User: The target is a putative bacterial endonuclease: MVYTYIVRCADGTLYTGWTVDVPARMAAHNAGHGARYTRGRLPVTLVYTEEHPTRRQAQQREAAIKKLSRKAKEQLLQQTGETENDEKHKQFDCSKLT

The starting binder is an antibody Fv: VH: QVQLVQSGAEVKKPGSSVKVSCKASGGTFSSYTYHWVRQAPGQGLEWMGEIFPKYGVTDYNQRFKGRVTITADESTSTAYMELSSLRSEDTAVYYCARQDPIDEYRYLDIWGQGTLVTVSS VL: DIVMTQTPLSLSVTPGQPASISCRSSQSLLFDDDINYLHWYLQKPGQSPQLLIYEASNRASGVPDRFSGSGSGTDFTLKISRVEAEDVGVYYCMQGFILPYTFGQGTKLEIK

Backbone model:
Amino acid sequence: MVYTYIVRCADGTLYTGWTVDVPARMAAHNAGHGARYTRGRLPVTLVYTEEHPTRRQAQQREAAIKKLSRKAKEQLLQQTGETENDEKHKQFDCSKLT
Amino acid sequence: QVQLVQSGAEVKKPGSSVKVSCKASGGTFSSYTYHWVRQAPGQGLEWMGEIFPKYGVTDYNQRFKGRVTITADESTSTAYMELSSLRSEDTAVYYCARQDPIDEYRYLDIWGQGTLVTVSS
Amino acid sequence: DIVMTQTPLSLSVTPGQPASISCRSSQSLLFDDDINYLHWYLQKPGQSPQLLIYEASNRASGVPDRFSGSGSGTDFTLKISRVEAEDVGVYYCMQGFILPYTFGQGTKLEIK
């Protein structure tokens, strides 16, 4: 599976990306090996993930999210109940309490 | 130094399949994505697909209508591309290329030497 | 798929003269990370393609500074300030914005 994700940067801005390994990608961002945008805005916090069967689909969604206004991005985060790192792994995708 | 060394030229009949190999040396094979790009005689470059060996993730150009299959063998550090139901228009040089899967590195940095596949009756 | 259009398709240049190649994409290659996912490759006669410029304007390792890239969004330019005999070959732009990766038709550079 491939993922589209959003992180919140230290300056409050949102960064959208894609990855095949969300934990590894978050570690890379916070180690300063993620992207030029986030290196000056560390630490980053994962606030959104979407699962896709292919890289092409994840990148199409990434591009669509990048075109959204900040208000629309925040609304997207609220509707999904924002994903956190310490969640149950046996029952649901990435939900922890929903 | 990282190198991609491809298998040798092949001559194939229409309707058959070809499998081209691409051996990586001098690096961590599974941590990169491997792409296949072809070039028909006198023509431009056409992206065929990719594999991320560490995760087994593939993606294909829909233009090939499922005729292309890309695989990898981590134990030999080798990527493979198989093209089935060959036609004369599949005559081309087939390149493998490497990409670092970091977000901003969306380019093919190391290329193999190419493999000529000739399809003729 | 993103269509990449190069002009000219062929260019004949006197040694020491400048050269300029244009690449246009059917949609913007600029993300909100301020990166243009447009790359240039050179394929010298009898060789595989080699990365020349990445992310519109950054020279790849070992590329002479007479090569420069510019542009943003949908319009990009590769410039060679003084063409040398070793610069002959076919130049391709490629978009890395979204799969499938797509290339321009190529621009053949010849010395006259």

Where does it sit?

Reply: It covers a helical stretch bearing R55, R56, Q59, E62 and K66, and reaches across Y15, V20 and D21 to R25, R36 and Y37. The site is rich in positive charge. All structures and binding effects here are computed, not measured, and may be mistaken.

Binder residues carry HC or LC for heavy or light chain; unprefixed residues belong to the target. Numbering is sequential along each chain, and the template is the best design so far.

User: HC E104 rests against A35 and R36, with a salt bridge to R36 and a hydrogen bond to its backbone. LC F97 touches A63. Does HC E104->G with LC F97->L compromise recognition of the target?

Reply: Yes, predicted recognition is compromised, so the starting design remains the template. The mutant cannot be placed reliably. Glycine cannot form the salt bridge and may loosen the loop, though either mutation could be responsible.

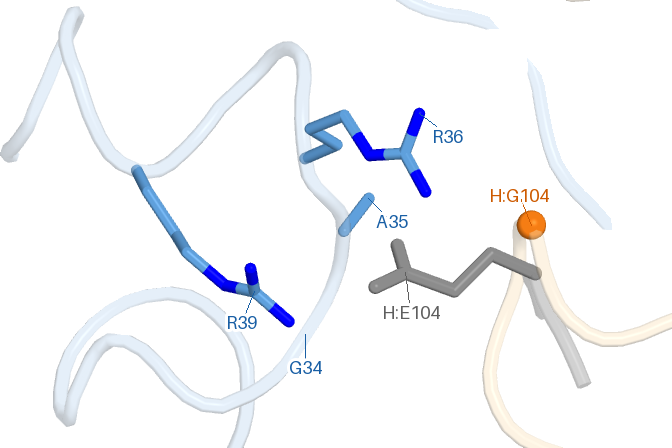
HC E104->G near target A35 and R36, with the old side chain gray, the new one orange and target residues blue. Here and below, any dashes link polar atoms that lie close in one sampled model; the text goes by what most predictions agree on, which may be fewer bonds.

User: Suppose I introduce HC T33->S and HC Q99->E. The threonine has no stable contact, and the glutamine grazes R55. What happens to binding?

Reply: Predicted binding increases, and both mutations enter the template. HC E99 forms a salt bridge with R55 while HC S33 stays uninvolved, making the charge pair the likelier cause. Nearby, HC E104 replaces HC D103 as the hydrogen-bond partner of Y15.

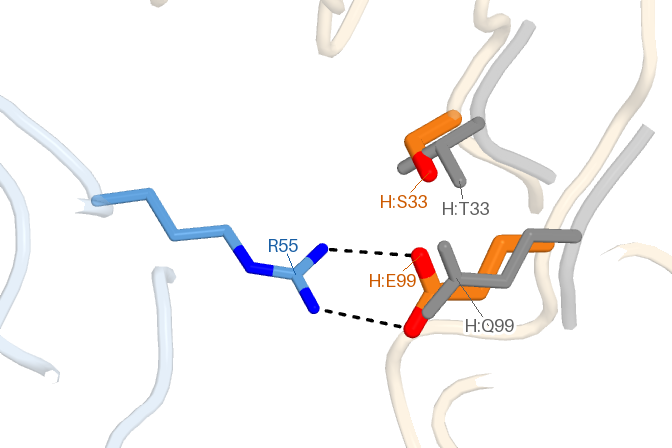
HC Q99->E and HC T33->S with target R55.

User: HC R106 pairs with E62, and LC F31 lies against E62 and K66. In which direction do HC R106->S and LC F31->K push binding?

Reply: Downward, in the prediction, so the template stands. HC S106 makes no lasting contact, and LC K31 bridges to E62 instead. Relocating the charge apparently fails to make up for the lost arginine and aromatic packing.

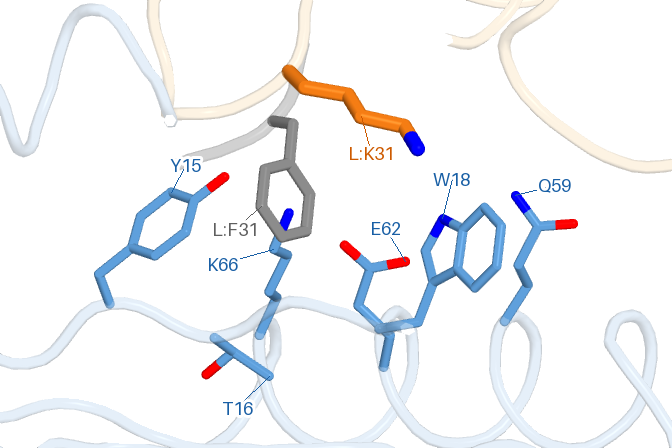
LC F31->K near target E62 and K66.

User: HC E50 forms a salt bridge with R55. HC Y55 covers V20 and D21, hydrogen-bonding to the latter. Does HC E50->A with HC Y55->R compromise recognition?

Reply: Yes, predicted recognition suffers badly, and neither is kept. The new arginine touches V20 and pairs with D21, but HC A50 loses hold of the target. Removing an acid from target R55 plausibly costs more than the new pair returns.

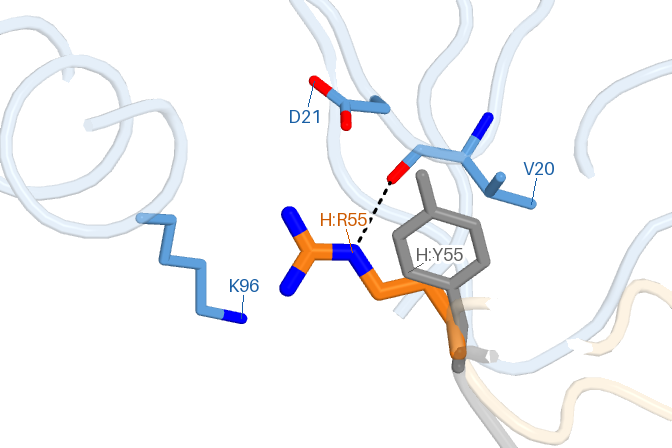
HC Y55->R beside target V20 and D21.

User: HC E99 bridges to R55, and HC R106 to E62. What happens to binding if I introduce HC E99->D and HC R106->K?

Reply: Computed binding decreases sharply, leaving the template unchanged. HC K106 still pairs with E62 and also meets W18, but HC D99 loses R55. Aspartate is one carbon shorter than glutamate, so reach may matter as well as charge.

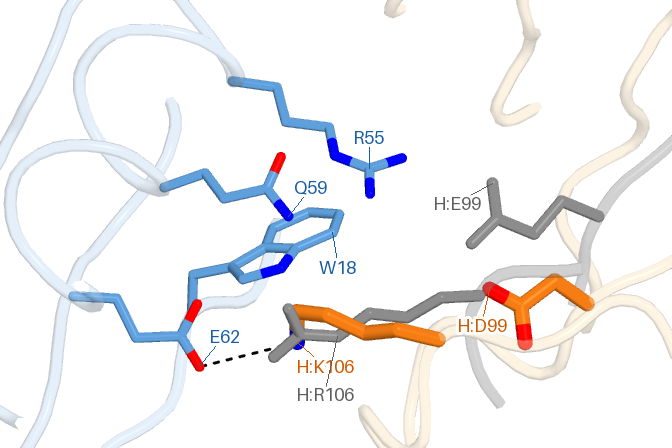
HC R106->K and HC E99->D with target W18, R55 and E62.

User: LC L99 lies against R55 and hydrogen-bonds to Q59 through its backbone, while HC R106 pairs with E62. In which direction do HC R106->K and LC L99->D push binding?

Reply: Steeply downward, by prediction, and both are dropped. No dependable binding arrangement emerges. Aspartate may be a poor substitute for leucine's nonpolar surface, but the lysine could contribute too.

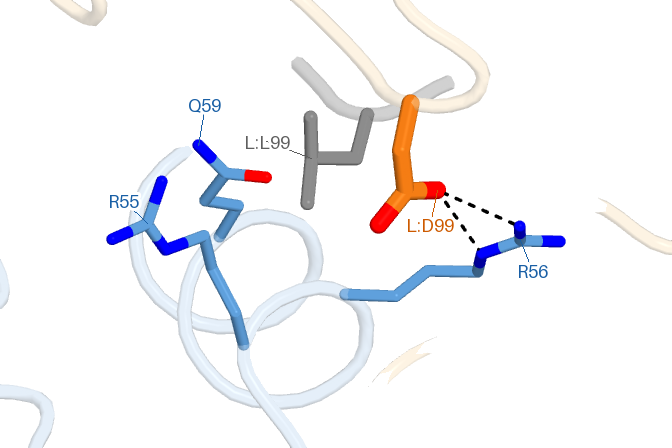
LC L99->D near target R55, R56 and Q59.

User: HC D59 hydrogen-bonds to the backbone of R55 and R56 and pairs with R56's charge. HC R106 holds E62. Does HC D59->Y with HC R106->Y compromise recognition?

Reply: Yes, modelled recognition is severely compromised, so the template stays. The mutant's placement is too uncertain to read contacts from. Two bulky, neutral rings presumably sacrifice both salt bridges.

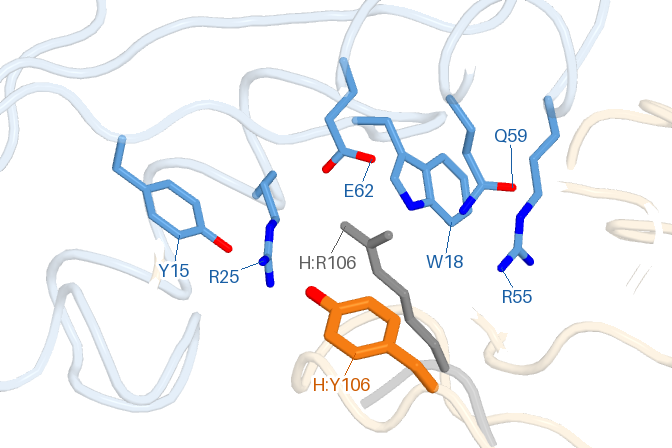
HC R106->Y, with the mutant laid onto the template's pose, near target W18, R55 and E62.

User: Suppose I introduce HC E99->S and LC F31->Y, where the glutamate pairs with R55 and the phenylalanine touches E62 and K66. What happens to binding?

Reply: Binding is expected to decrease, and neither carries forward. HC S99 loses R55, while LC Y31 keeps K66 but not E62. As with aspartate, a shorter side chain at HC 99 may fall short, although the tyrosine's effect cannot be separated.

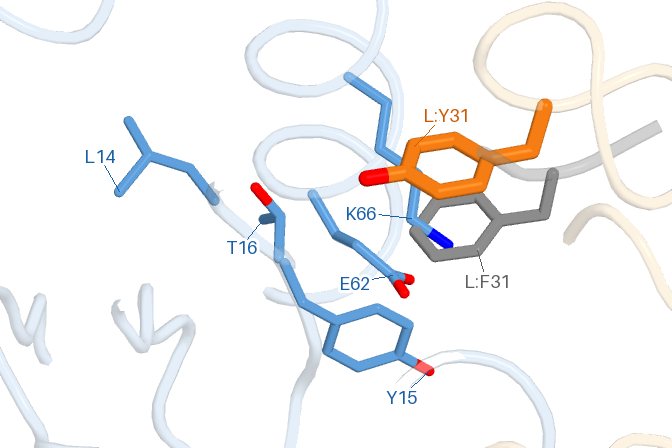
LC F31->Y beside target E62 and K66.

User: LC I35 only brushes R36, while LC L99 contacts R55 and Q59. In which direction do LC I35->Y and LC L99->D push binding?

Reply: Far downward in the prediction, so the template holds. There is no trustworthy pose to interpret. Both mutants with LC D99 behave this way, which casts suspicion on the aspartate without isolating it.

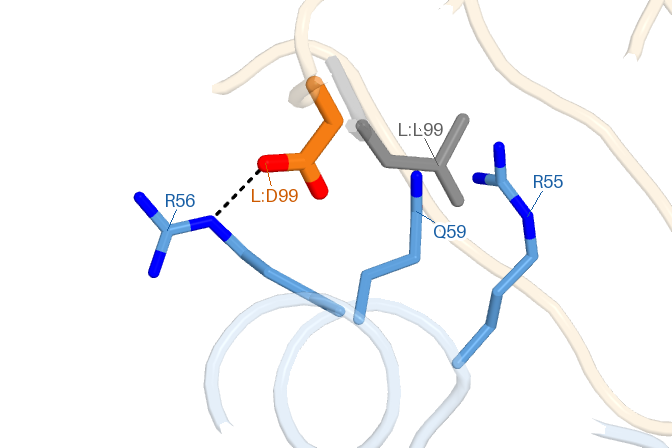
LC L99->D with target R55, R56 and Q59.

User: The backbone of HC I102 hydrogen-bonds to R25, and HC R106 bridges to E62. Does HC I102->D with HC R106->L compromise recognition?

Reply: Yes, predicted recognition is much poorer, and the mutant is set aside. HC D102 gains a salt bridge to R25, but HC L106 merely skims W18, R55 and Q59. HC E104 also shifts from Y15 and R25 to R36. The lost E62 pair and this rearrangement may outweigh the gain.

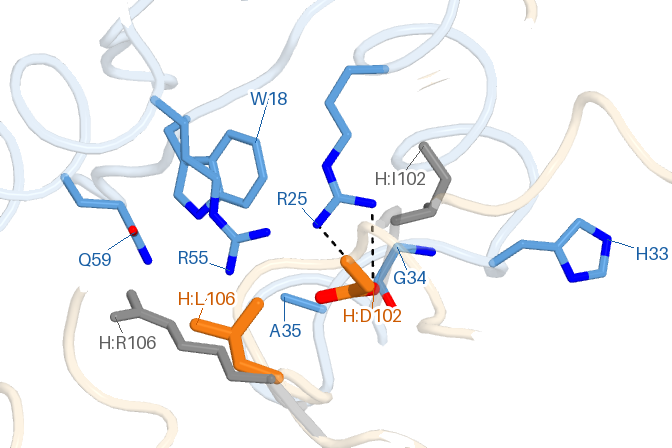
HC I102->D and HC R106->L, with the old binder laid onto the new pose, near target W18, R25, R55 and Q59.

User: HC I102 has that backbone bond to R25, and LC D32 hardly reaches Y15 and K66. What happens to binding if I introduce HC I102->W and LC D32->M?

Reply: Predicted binding increases, and this mutant becomes the template. HC W102 keeps the backbone bond and settles against A24 and R25, while LC M32 packs against Y15. Both probably help by covering more surface while sparing the salt bridges, though their shares are unknown.

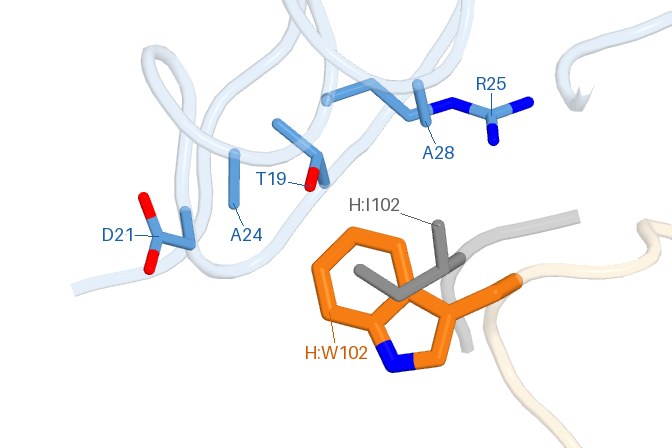
HC I102->W beside target A24 and R25.

User: LC M32 now touches Y15, and LC E55 pairs with R36. In which direction do LC M32->W and LC E55->Y push binding?

Reply: Strongly downward, as modelled, so neither is retained. LC W32 spreads over Y15, Y37 and K66, but LC Y55 has no stable partner. Losing the R36 salt bridge may be the cost, or tryptophan may fit poorly despite its extra contacts.

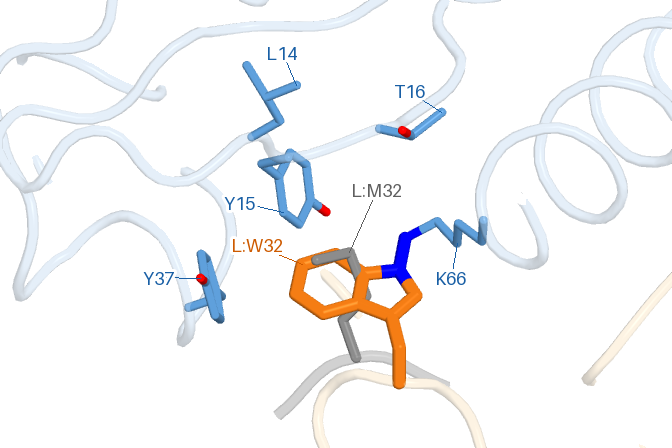
LC M32->W among target Y15, Y37 and K66.

User: LC Y101 hydrogen-bonds to R55, and LC M32 rests on Y15. Does LC M32->W with LC Y101->L compromise recognition?

Reply: Yes, computed recognition falls a long way, and the template is unchanged. LC W32 touches Y15 and Y37, while LC L101, lacking a hydroxyl, loses R55. That bond may matter, but the tryptophan is common to this mutant and the previous one and remains suspect.

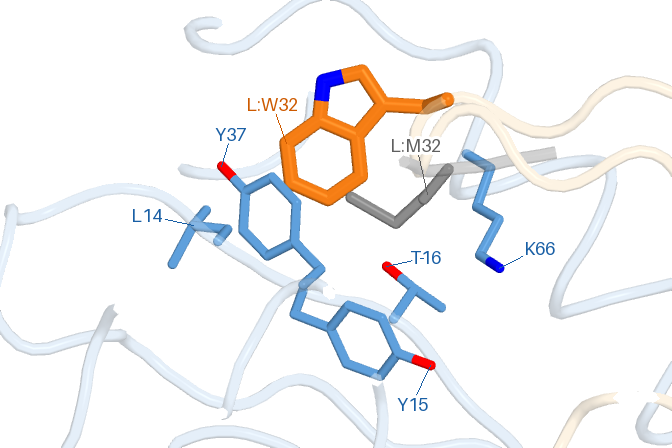
LC M32->W near target Y15 and Y37.

User: HC D59 bonds to the backbone of R55 and R56. LC L99 lies against both and bonds to Q59. Suppose I introduce HC D59->N and LC L99->M: what happens to binding?

Reply: Predicted binding decreases greatly, so both are discarded. HC N59 keeps the backbone bond to R55 but not to R56. LC M99 preserves leucine's contacts and adds a backbone bond to R56, while some packing elsewhere disappears. Losing an acid beside two arginines may hurt, but the contacts do not fully explain so large a drop.

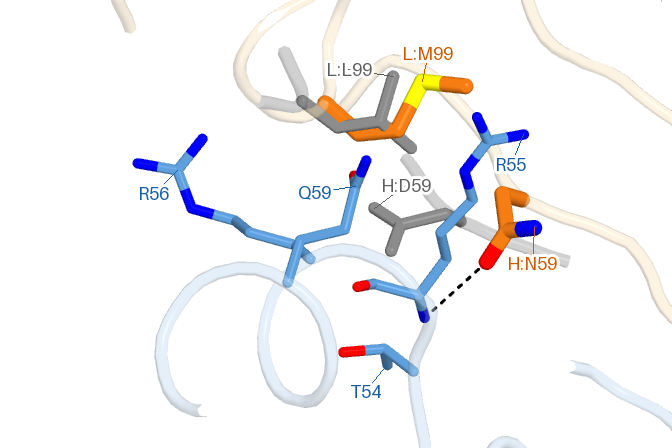
LC L99->M and HC D59->N with target R55, R56 and Q59.

User: HC E104 hydrogen-bonds to Y15, pairs with R25 and touches A35. LC F31 covers E62 and K66. In which direction do HC E104->Y and LC F31->G push binding?

Reply: Sharply downward, according to the prediction, and the template stands. HC Y104 moves to G34 and A35, bonding to the G34 backbone, and LC G31 makes no lasting contact. HC W102 also loses A24 and its bond to R25. Both the disturbed loop and the missing ring could contribute.

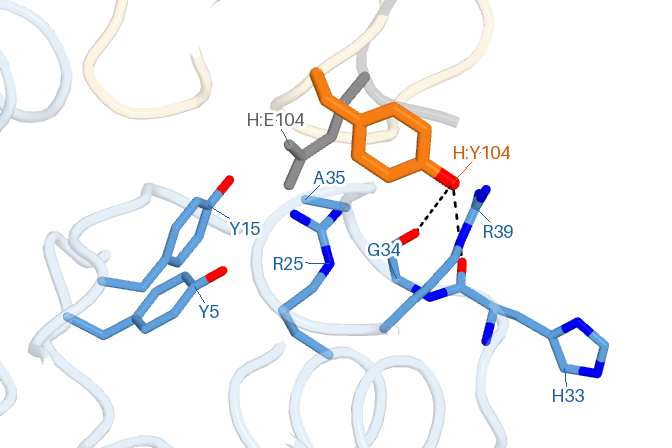
HC E104->Y near target Y15, R25, G34 and A35.

User: HC V57 just grazes M1 and V2, and LC F31 sits on E62 and K66. Does HC V57->K with LC F31->W compromise recognition?

Reply: No, predicted recognition is about the same, and the template stays as it is. HC K57 meets M1 and V20, and LC W31 adds A63 to the existing contacts. However, HC F52 leaves R55 and HC Q62 leaves R56, so gains and losses may cancel.

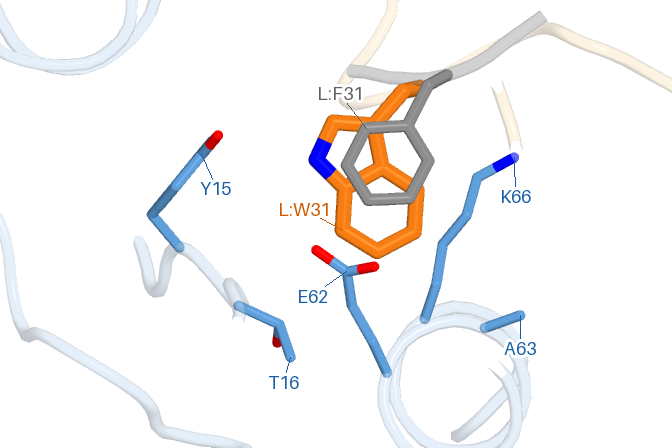
LC F31->W beside target E62, A63 and K66.

User: HC W102 lies on A24 and R25, while LC L99 contacts R55, R56 and Q59. What happens to binding if I introduce HC W102->L and LC L99->E?

Reply: Modelled binding decreases, and neither is adopted. HC L102 keeps A24 and the backbone bond but no longer packs against R25. LC E99 forms a salt bridge with R55, yet gives up R56 and Q59. The added charge seems not to repay the lost packing.

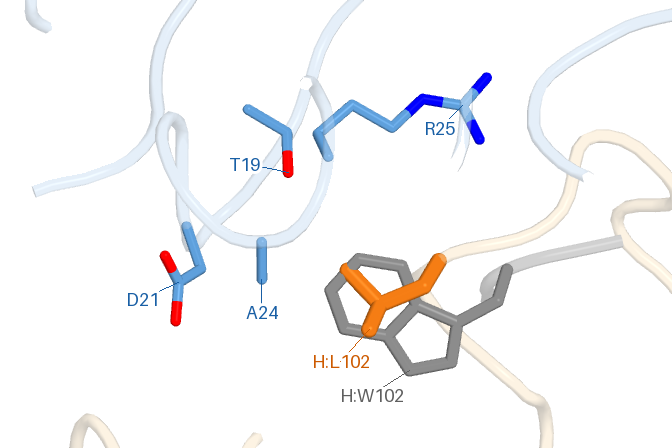
HC W102->L near target A24 and R25.

User: Which design is best overall?

Reply: The template carrying HC T33->S, HC Q99->E, HC I102->W and LC D32->M. It is predicted to bind far better than the starting design, with moderate confidence in the modelled interface.

Its sequence is: VH: QVQLVQSGAEVKKPGSSVKVSCKASGGTFSSYSYHWVRQAPGQGLEWMGEIFPKYGVTDYNQRFKGRVTITADESTSTAYMELSSLRSEDTAVYYCAREDPWDEYRYLDIWGQGTLVTVSS VL: DIVMTQTPLSLSVTPGQPASISCRSSQSLLFMDDINYLHWYLQKPGQSPQLLIYEASNRASGVPDRFSGSGSGTDFTLKISRVEAEDVGVYYCMQGFILPYTFGQGTKLEIK

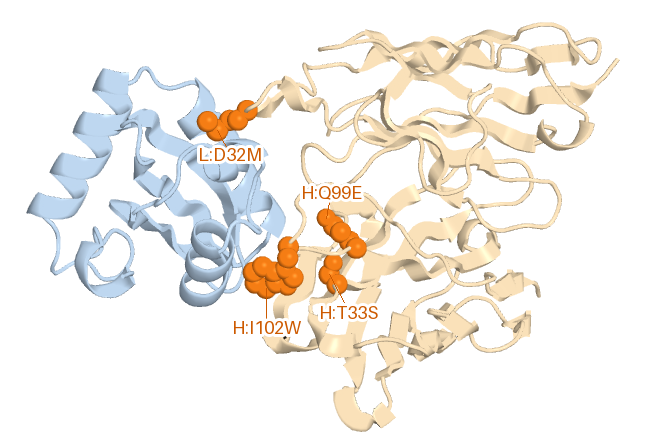
The whole final complex, with the target pale blue, the binder pale orange and side chains that differ from the start as orange spheres.

User: What does this target want from a binder?

Reply: The predictions favor well-placed acids facing its arginines: HC E50 and HC E99 at R55, HC E104 at R25 and LC E55 at R36. They also favor HC D59 against the backbone of R55 and R56, the LC Y101 hydroxyl at R55, and HC R106 opposite E62.

Around that polar network they favor packing, with tryptophan at HC 102 over A24 and R25, methionine at LC 32 on Y15, and leucine at LC 99 along R55 and R56. LC 31 suits phenylalanine, and tryptophan appears tolerated there.

Because the mutations come in pairs, each preference is an inference. The predictions argue against shortening HC E99, neutralizing those acids, replacing HC R106, putting an acid at LC 99 or enlarging LC 32 to tryptophan. A new salt bridge is unlikely to help when it comes at the expense of an established one or of close packing.